Designing a minibinder against a TldD/PmbA family protein

Target, a TldD/PmbA family protein: MTIQDIQQALSDAGVEIYRTADRELQIAERVRLHIMDSGVRVALNGGLVVQFTARTQRSDAPSALAEDLFRRVREEVGEQAGRRGYQESHAEIVEVKDPVDDARVLDVWHEVTYRKPLAAVSDAVAEVRWALDLEKYVLP

Starting binder, 71 residues: MSREQKKEFVLDIARDGQPVAIEVEPGDYSEDMVREALEDIAEERGLSERELDALIRYAYSRLEKWEEALQ

Computed backbone of the complex, before any changes:
């Protein structure tokens, strides 16, 4: 089974692909008139895996509240994901740096990723749809 | 408000403090448009795929806020 085989099966089921990488399909979503990267991934990494990422951005909240906001998102999303059979795979802090001046940090993101190994492509379609419907952000 | 008008979104990253400008129609843009605007800088500076992806996501979030302020 190749990533192209998975892409074909998802496309046949009406799942729109945003971008294809070597071992990963990035799932698209439509928000009003926009095509966006949903943060949902289907990957071949030792088997079929669905994953998604919840993110909070310092630019979306006062910096004094950023870690508390992330903790709340991680708790709320993690509870729902766990009930669905996902496991937290990692969490990280991402510094978005100015490409011209690497001493300048443009934003700080707190991200947590959840993954679920799957037995079949038909399970992937259901999980992608579930993940797309899940609210992965907490607004200030 | 007219849906046909192009407007200039300005992202405050760039050489010598000059921002990256992206010509967009409000309500009609994508992360691919943002990527295209940043590709020259990414290639010039040798950004990794991960660094470029993060920069694109940042730029897109700023574009969304800019669009909301127009409404």

The target site combines strand residues, including Tyr18, His34, Met36, Val96, Leu106 and Trp109, with loops carrying Arg32, Asp98, Pro99, Val100 and Arg104. The binder meets it with three helices, chiefly helix 3. All structures and outcomes here are computed, and none has been confirmed by experiment. Each round makes one swap in the template, the best binder so far, and is judged against it.

1. Q: What does Asp32His do in helix 2? A: The ranking hardly moves, and the template stays. The aspartate only grazes target Tyr18 and the histidine finds no lasting partner, so this position seems to contribute little.

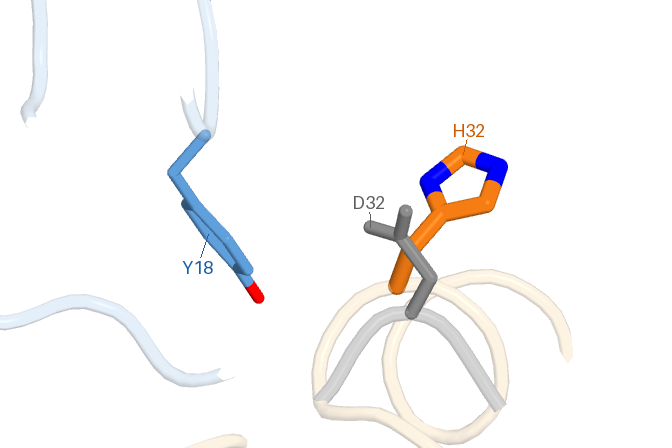
Asp32His near target Tyr18, with the old side chain gray, the new one orange and target residues blue. Here and below, any dashes link polar atoms that lie close in one sampled model; the description keeps to bonds found in a majority of the models.

2. Q: How does Arg45Trp, also in helix 2, fare? A: It ranks far worse and is dropped. Arginine rests against target Val100, whereas the tryptophan variant cannot be placed reliably on the target. The ring may be too bulky, but there are no dependable contacts to show it.

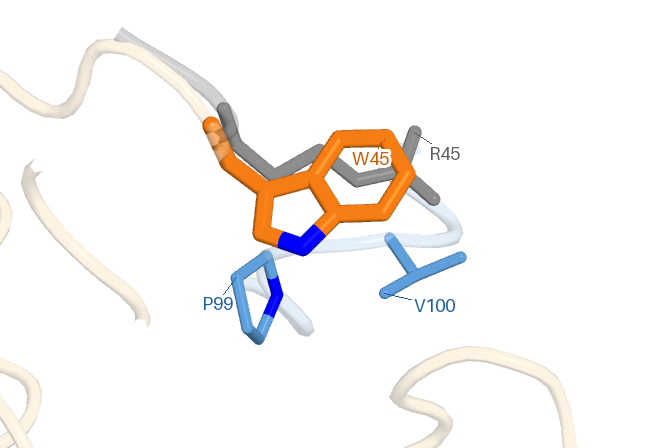
Arg45Trp with target Pro99 and Val100.

3. Q: What about Arg45Lys? A: The result is about even, leaving the template unchanged. Lysine lies against target Val100 as arginine does, suggesting that one long, flexible, positive side chain can stand in for the other.

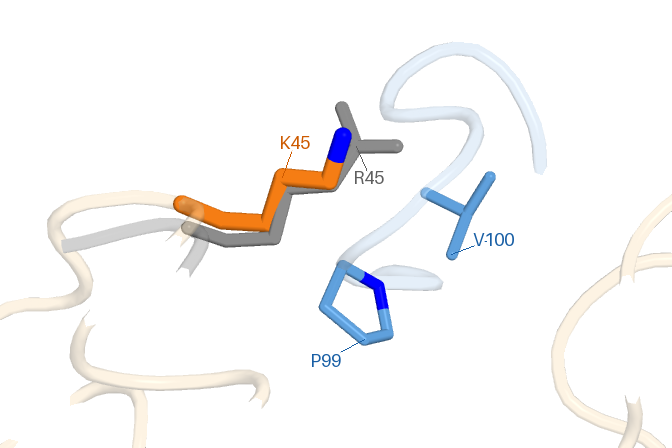
Arg45Lys with target Pro99 and Val100.

4. Q: What follows from Ile41Leu in helix 2? A: The calculation has no real preference, so isoleucine stays. Both isomers offer a nonpolar surface to target Pro99. Binder Arg45 now reaches that proline too, without evident benefit.

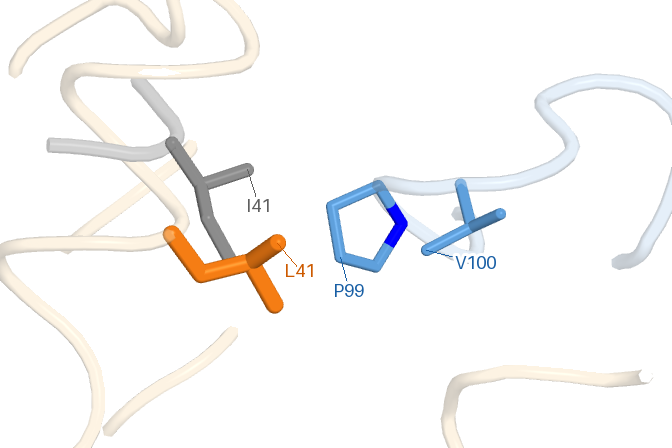
Ile41Leu beside target Pro99 and Val100.

5. Q: How does Glu31Asp in helix 2 compare? A: It is strongly favored and becomes the template. Glutamate hydrogen-bonds to target Tyr18 but sits near the like charge of target Asp37. The shorter aspartate touches and hydrogen-bonds to target His34 in a shifted pose. Binder Leu11 gains target Pro99 and Val100, and binder Arg15 pairs with target Asp98, while the salt bridge from binder Asp12 to target Arg104 is among the losses. Reduced repulsion and the reseating of helix 1 may both contribute.

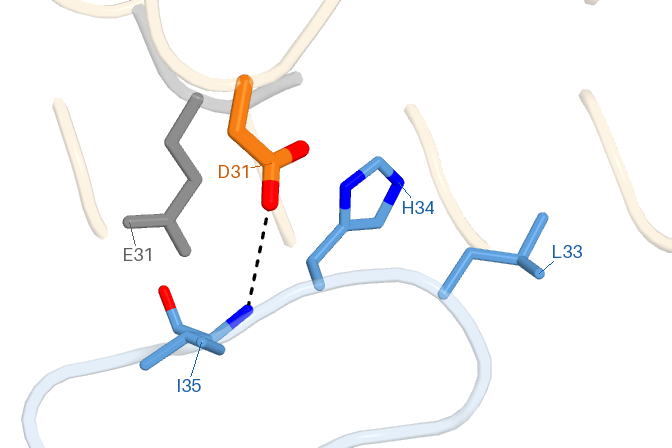
Glu31Asp with target Leu33, His34 and Ile35, the old binder overlaid on the new pose.

6. Q: What is the effect of Arg57Leu in helix 3? A: The design ranks worse, and arginine is kept. Although near target Arg55, the arginine forms a salt bridge with target Asp37 and hydrogen-bonds to its backbone. Leucine can do neither, and its contact with target Trp109 apparently fails to compensate. The new contacts of binder Leu11 and Arg15 also disappear.

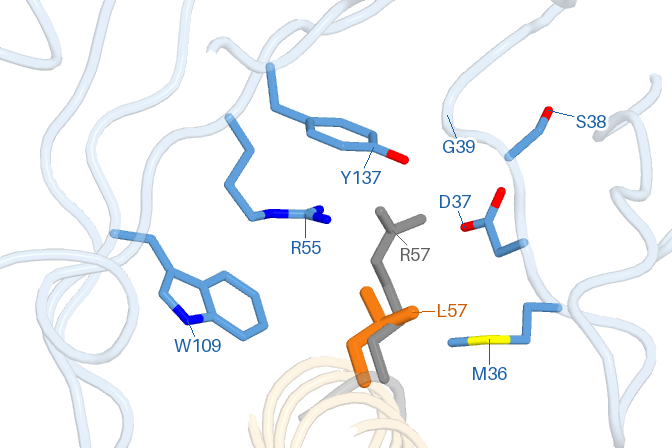
Arg57Leu among target residues including Asp37, Arg55 and Trp109.

7. Q: Where does Tyr58Glu in helix 3 rank? A: Worse than the template, so it is set aside. Tyrosine nestles among target Val96, Leu106, Asp107 and Trp109 and hydrogen-bonds to the Leu106 backbone. In an altered pose, glutamate instead bonds to target Ser59 and touches target Leu139. A carboxylate probably suits the original, largely nonpolar patch poorly.

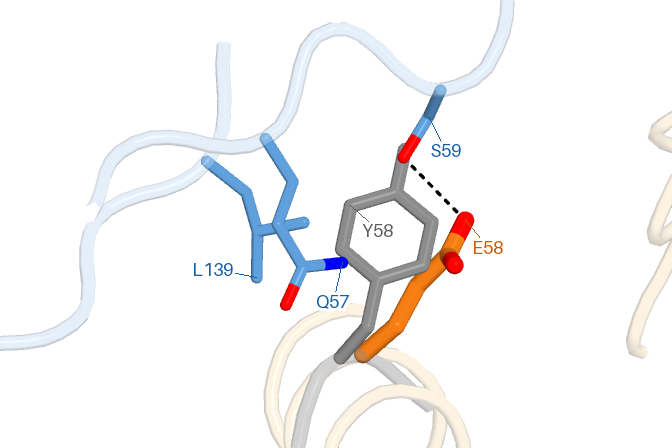
Tyr58Glu with target Gln57, Ser59 and Leu139, the old binder overlaid on the new pose.

8. Q: What happens with Glu68Lys, near the binder's C-terminus? A: The calculation disfavors it, and the template stands. Glutamate forms a salt bridge with target Arg32, while lysine makes no persistent contact. A positive charge may be unwelcome near that arginine.

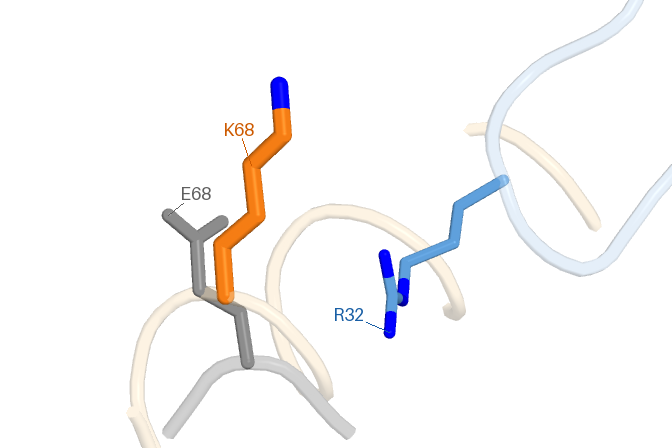
Glu68Lys near target Arg32.

9. Q: How does Asp31His fare in helix 2? A: It ranks far worse and is discarded. Histidine still touches target His34 but lacks the aspartate's hydrogen bond. The binder shifts, and its Leu11 and Arg15 lose the partners gained in round 5, suggesting that a larger, mostly neutral ring cannot support that arrangement.

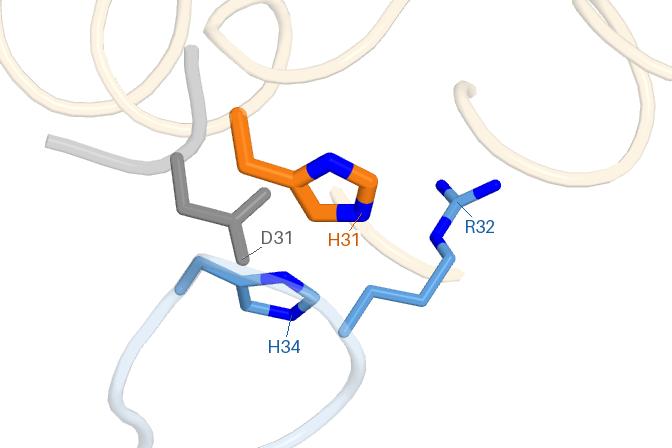
Asp31His with target Arg32 and His34, the old binder overlaid on the new pose.

10. Q: What does Glu68Ala do? A: It ranks better and is carried forward. Alanine gives up the salt bridge to target Arg32 and has no stable contact of its own. Elsewhere, binder Arg35 gains a hydrogen bond to the backbone of target Ile35, and binder Asp31 loses its packing against target His34. These contacts do not clearly explain the gain, but the result implies that lysine's cost in round 8 comes from something besides the missing bridge.

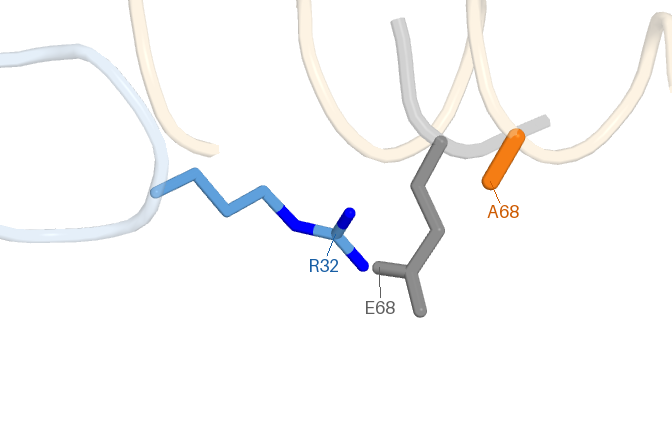
Glu68Ala near target Arg32.

11. Q: How does Tyr60Leu in helix 3 compare? A: It is heavily disfavored, so tyrosine stays. The ring lies against target His34 and Met36, whereas leucine merely brushes target Tyr18 and Met36. The pose moves, and helix 1 trades partners again. The broad aromatic face probably helps hold the binder in position.

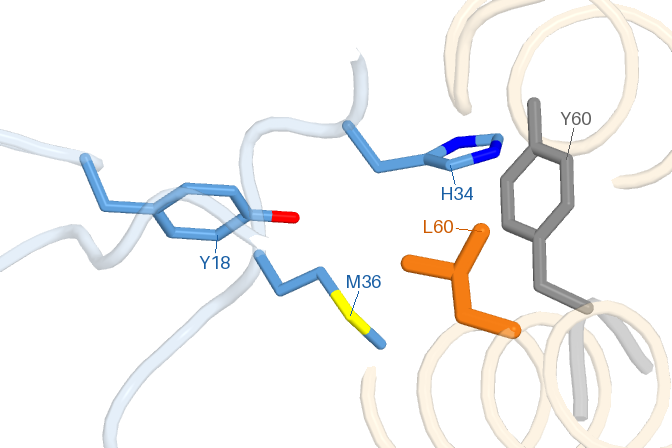
Tyr60Leu with target Tyr18, His34 and Met36.

12. Q: What comes of Arg45Asn in helix 2? A: The calculation favors it, making it the template. Arginine touches only target Val100, while asparagine meets Pro99 as well. A compact side chain may fit this loop better than arginine, lysine or tryptophan. Distant changes could also matter: binder Asp31 gains a salt bridge with target Arg32, and binder Arg35 exchanges its hydrogen bonds for packing against target His34.

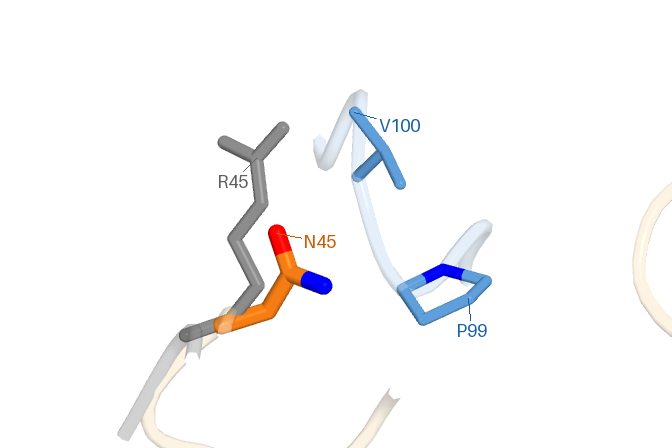
Arg45Asn with target Pro99 and Val100, the old binder overlaid on the new pose.

13. Q: Where does Asp31Phe rank? A: Far worse, and aspartate is retained. Aspartate now sits against target Arg32 and Leu33, pairing with the arginine's charge. Phenylalanine leans on target His34 instead. Taken with glutamate and histidine, this suggests that the position needs both short reach and negative charge.

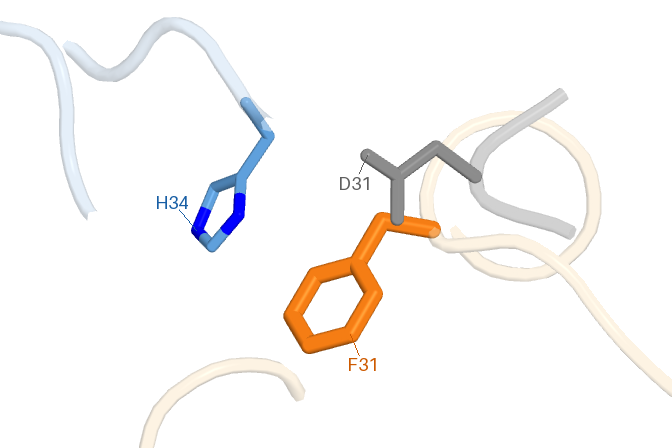
Asp31Phe with target His34, the old binder overlaid on the new pose.

14. Q: What is the effect of Arg15Asp in helix 1? A: The swap is strongly disfavored and is not kept. Arginine forms a salt bridge with target Asp98 and touches target Arg104 despite their like charges. Aspartate holds on to neither, and binder Leu11 loses target Pro99 and Val100. The bridge plausibly anchors helix 1 to this loop.

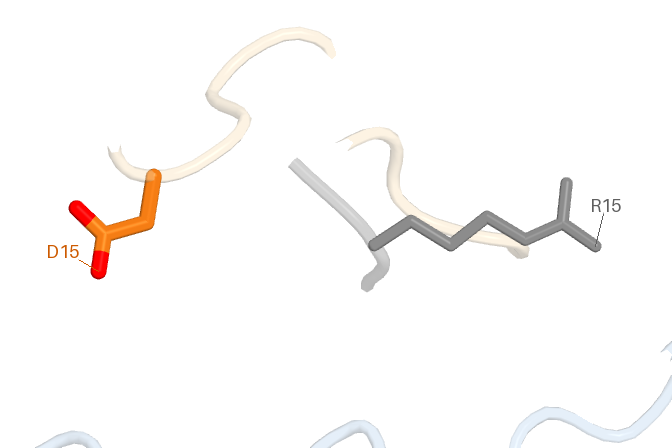
Arg15Asp, the old binder overlaid on the new pose, with no target residue close enough to draw.

15. Q: What happens with Arg57Val in helix 3? A: It ranks worse, leaving the template in place. Here arginine pairs with target Glu29, hydrogen-bonds to the backbone of target Asp37 and lies along target Met36 and Trp109. Valine keeps only Trp109, and the pose shifts. As with leucine, nonpolar contact alone seems insufficient.

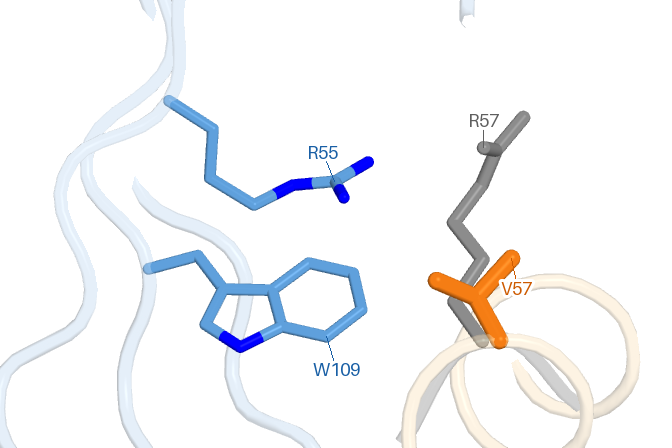
Arg57Val with target Arg55 and Trp109, the old binder overlaid on the new pose.

16. Q: How does Tyr58Phe in helix 3 fare? A: It ranks about level, so tyrosine remains. Phenylalanine loses the hydrogen bond to the backbone of target Leu106, but still covers target Val96, Leu106 and Asp107 and adds Trp109. The ring appears to matter more than the hydroxyl.

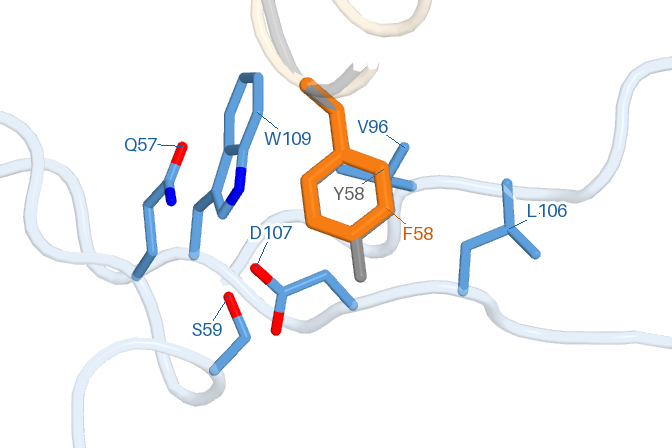
Tyr58Phe among target residues including Val96, Leu106, Asp107 and Trp109.

17. Q: What does Arg35Phe do in helix 2? A: It is disfavored, and arginine stays. Both side chains rest on target His34, so that contact does not explain the difference. The cost may lie in helix 3, where binder Ile56, Arg57 and Ser61 lose contacts with target His34, Trp109 and Gln57, respectively.

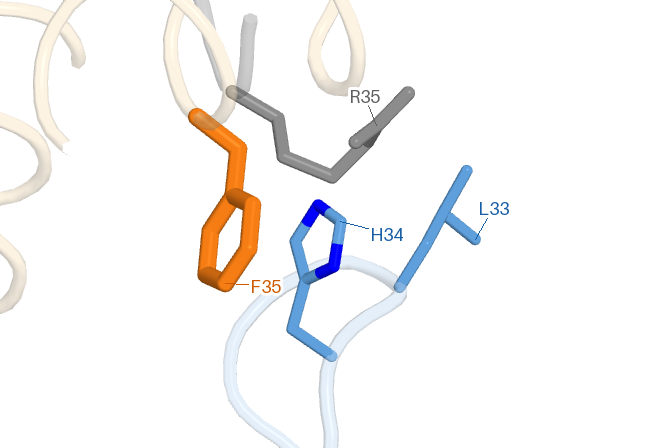
Arg35Phe with target Leu33 and His34.

The best design overall carries Glu31Asp, Arg45Asn and Glu68Ala. It ranks far better than the start, and its interface is predicted with confidence.

Final binder: MSREQKKEFVLDIARDGQPVAIEVEPGDYSDDMVREALEDIAEENGLSERELDALIRYAYSRLEKWEAALQ

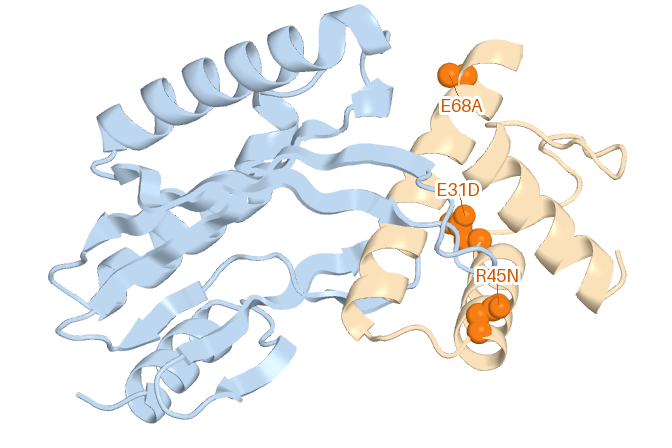
The final complex, with the target pale blue, the binder pale orange and side chains that differ from the start as orange spheres.

Against this target, the predictions favor a binder whose helix 3 presents aromatic rings: tyrosine or phenylalanine at 58 for the patch around target Val96 and Leu106, and tyrosine at 60 beside target His34. They also favor arginine at binder position 57, where it can combine packing with a salt bridge. Helix 2 does best with aspartate at 31, near target Arg32, arginine at 35, and a compact asparagine at 45, against target Pro99 and Val100. In helix 1, arginine at 15 complements target Asp98. Binder position 41 accepts isoleucine or leucine, 32 accepts aspartate or histidine, and 68 does better with alanine than with either charged residue tried.

On the binder, the predictions argue against glutamate or rings at 31, phenylalanine at 35, tryptophan at 45, acidic residues at 15 or 58, aliphatic replacements at 57 or 60, and lysine at 68.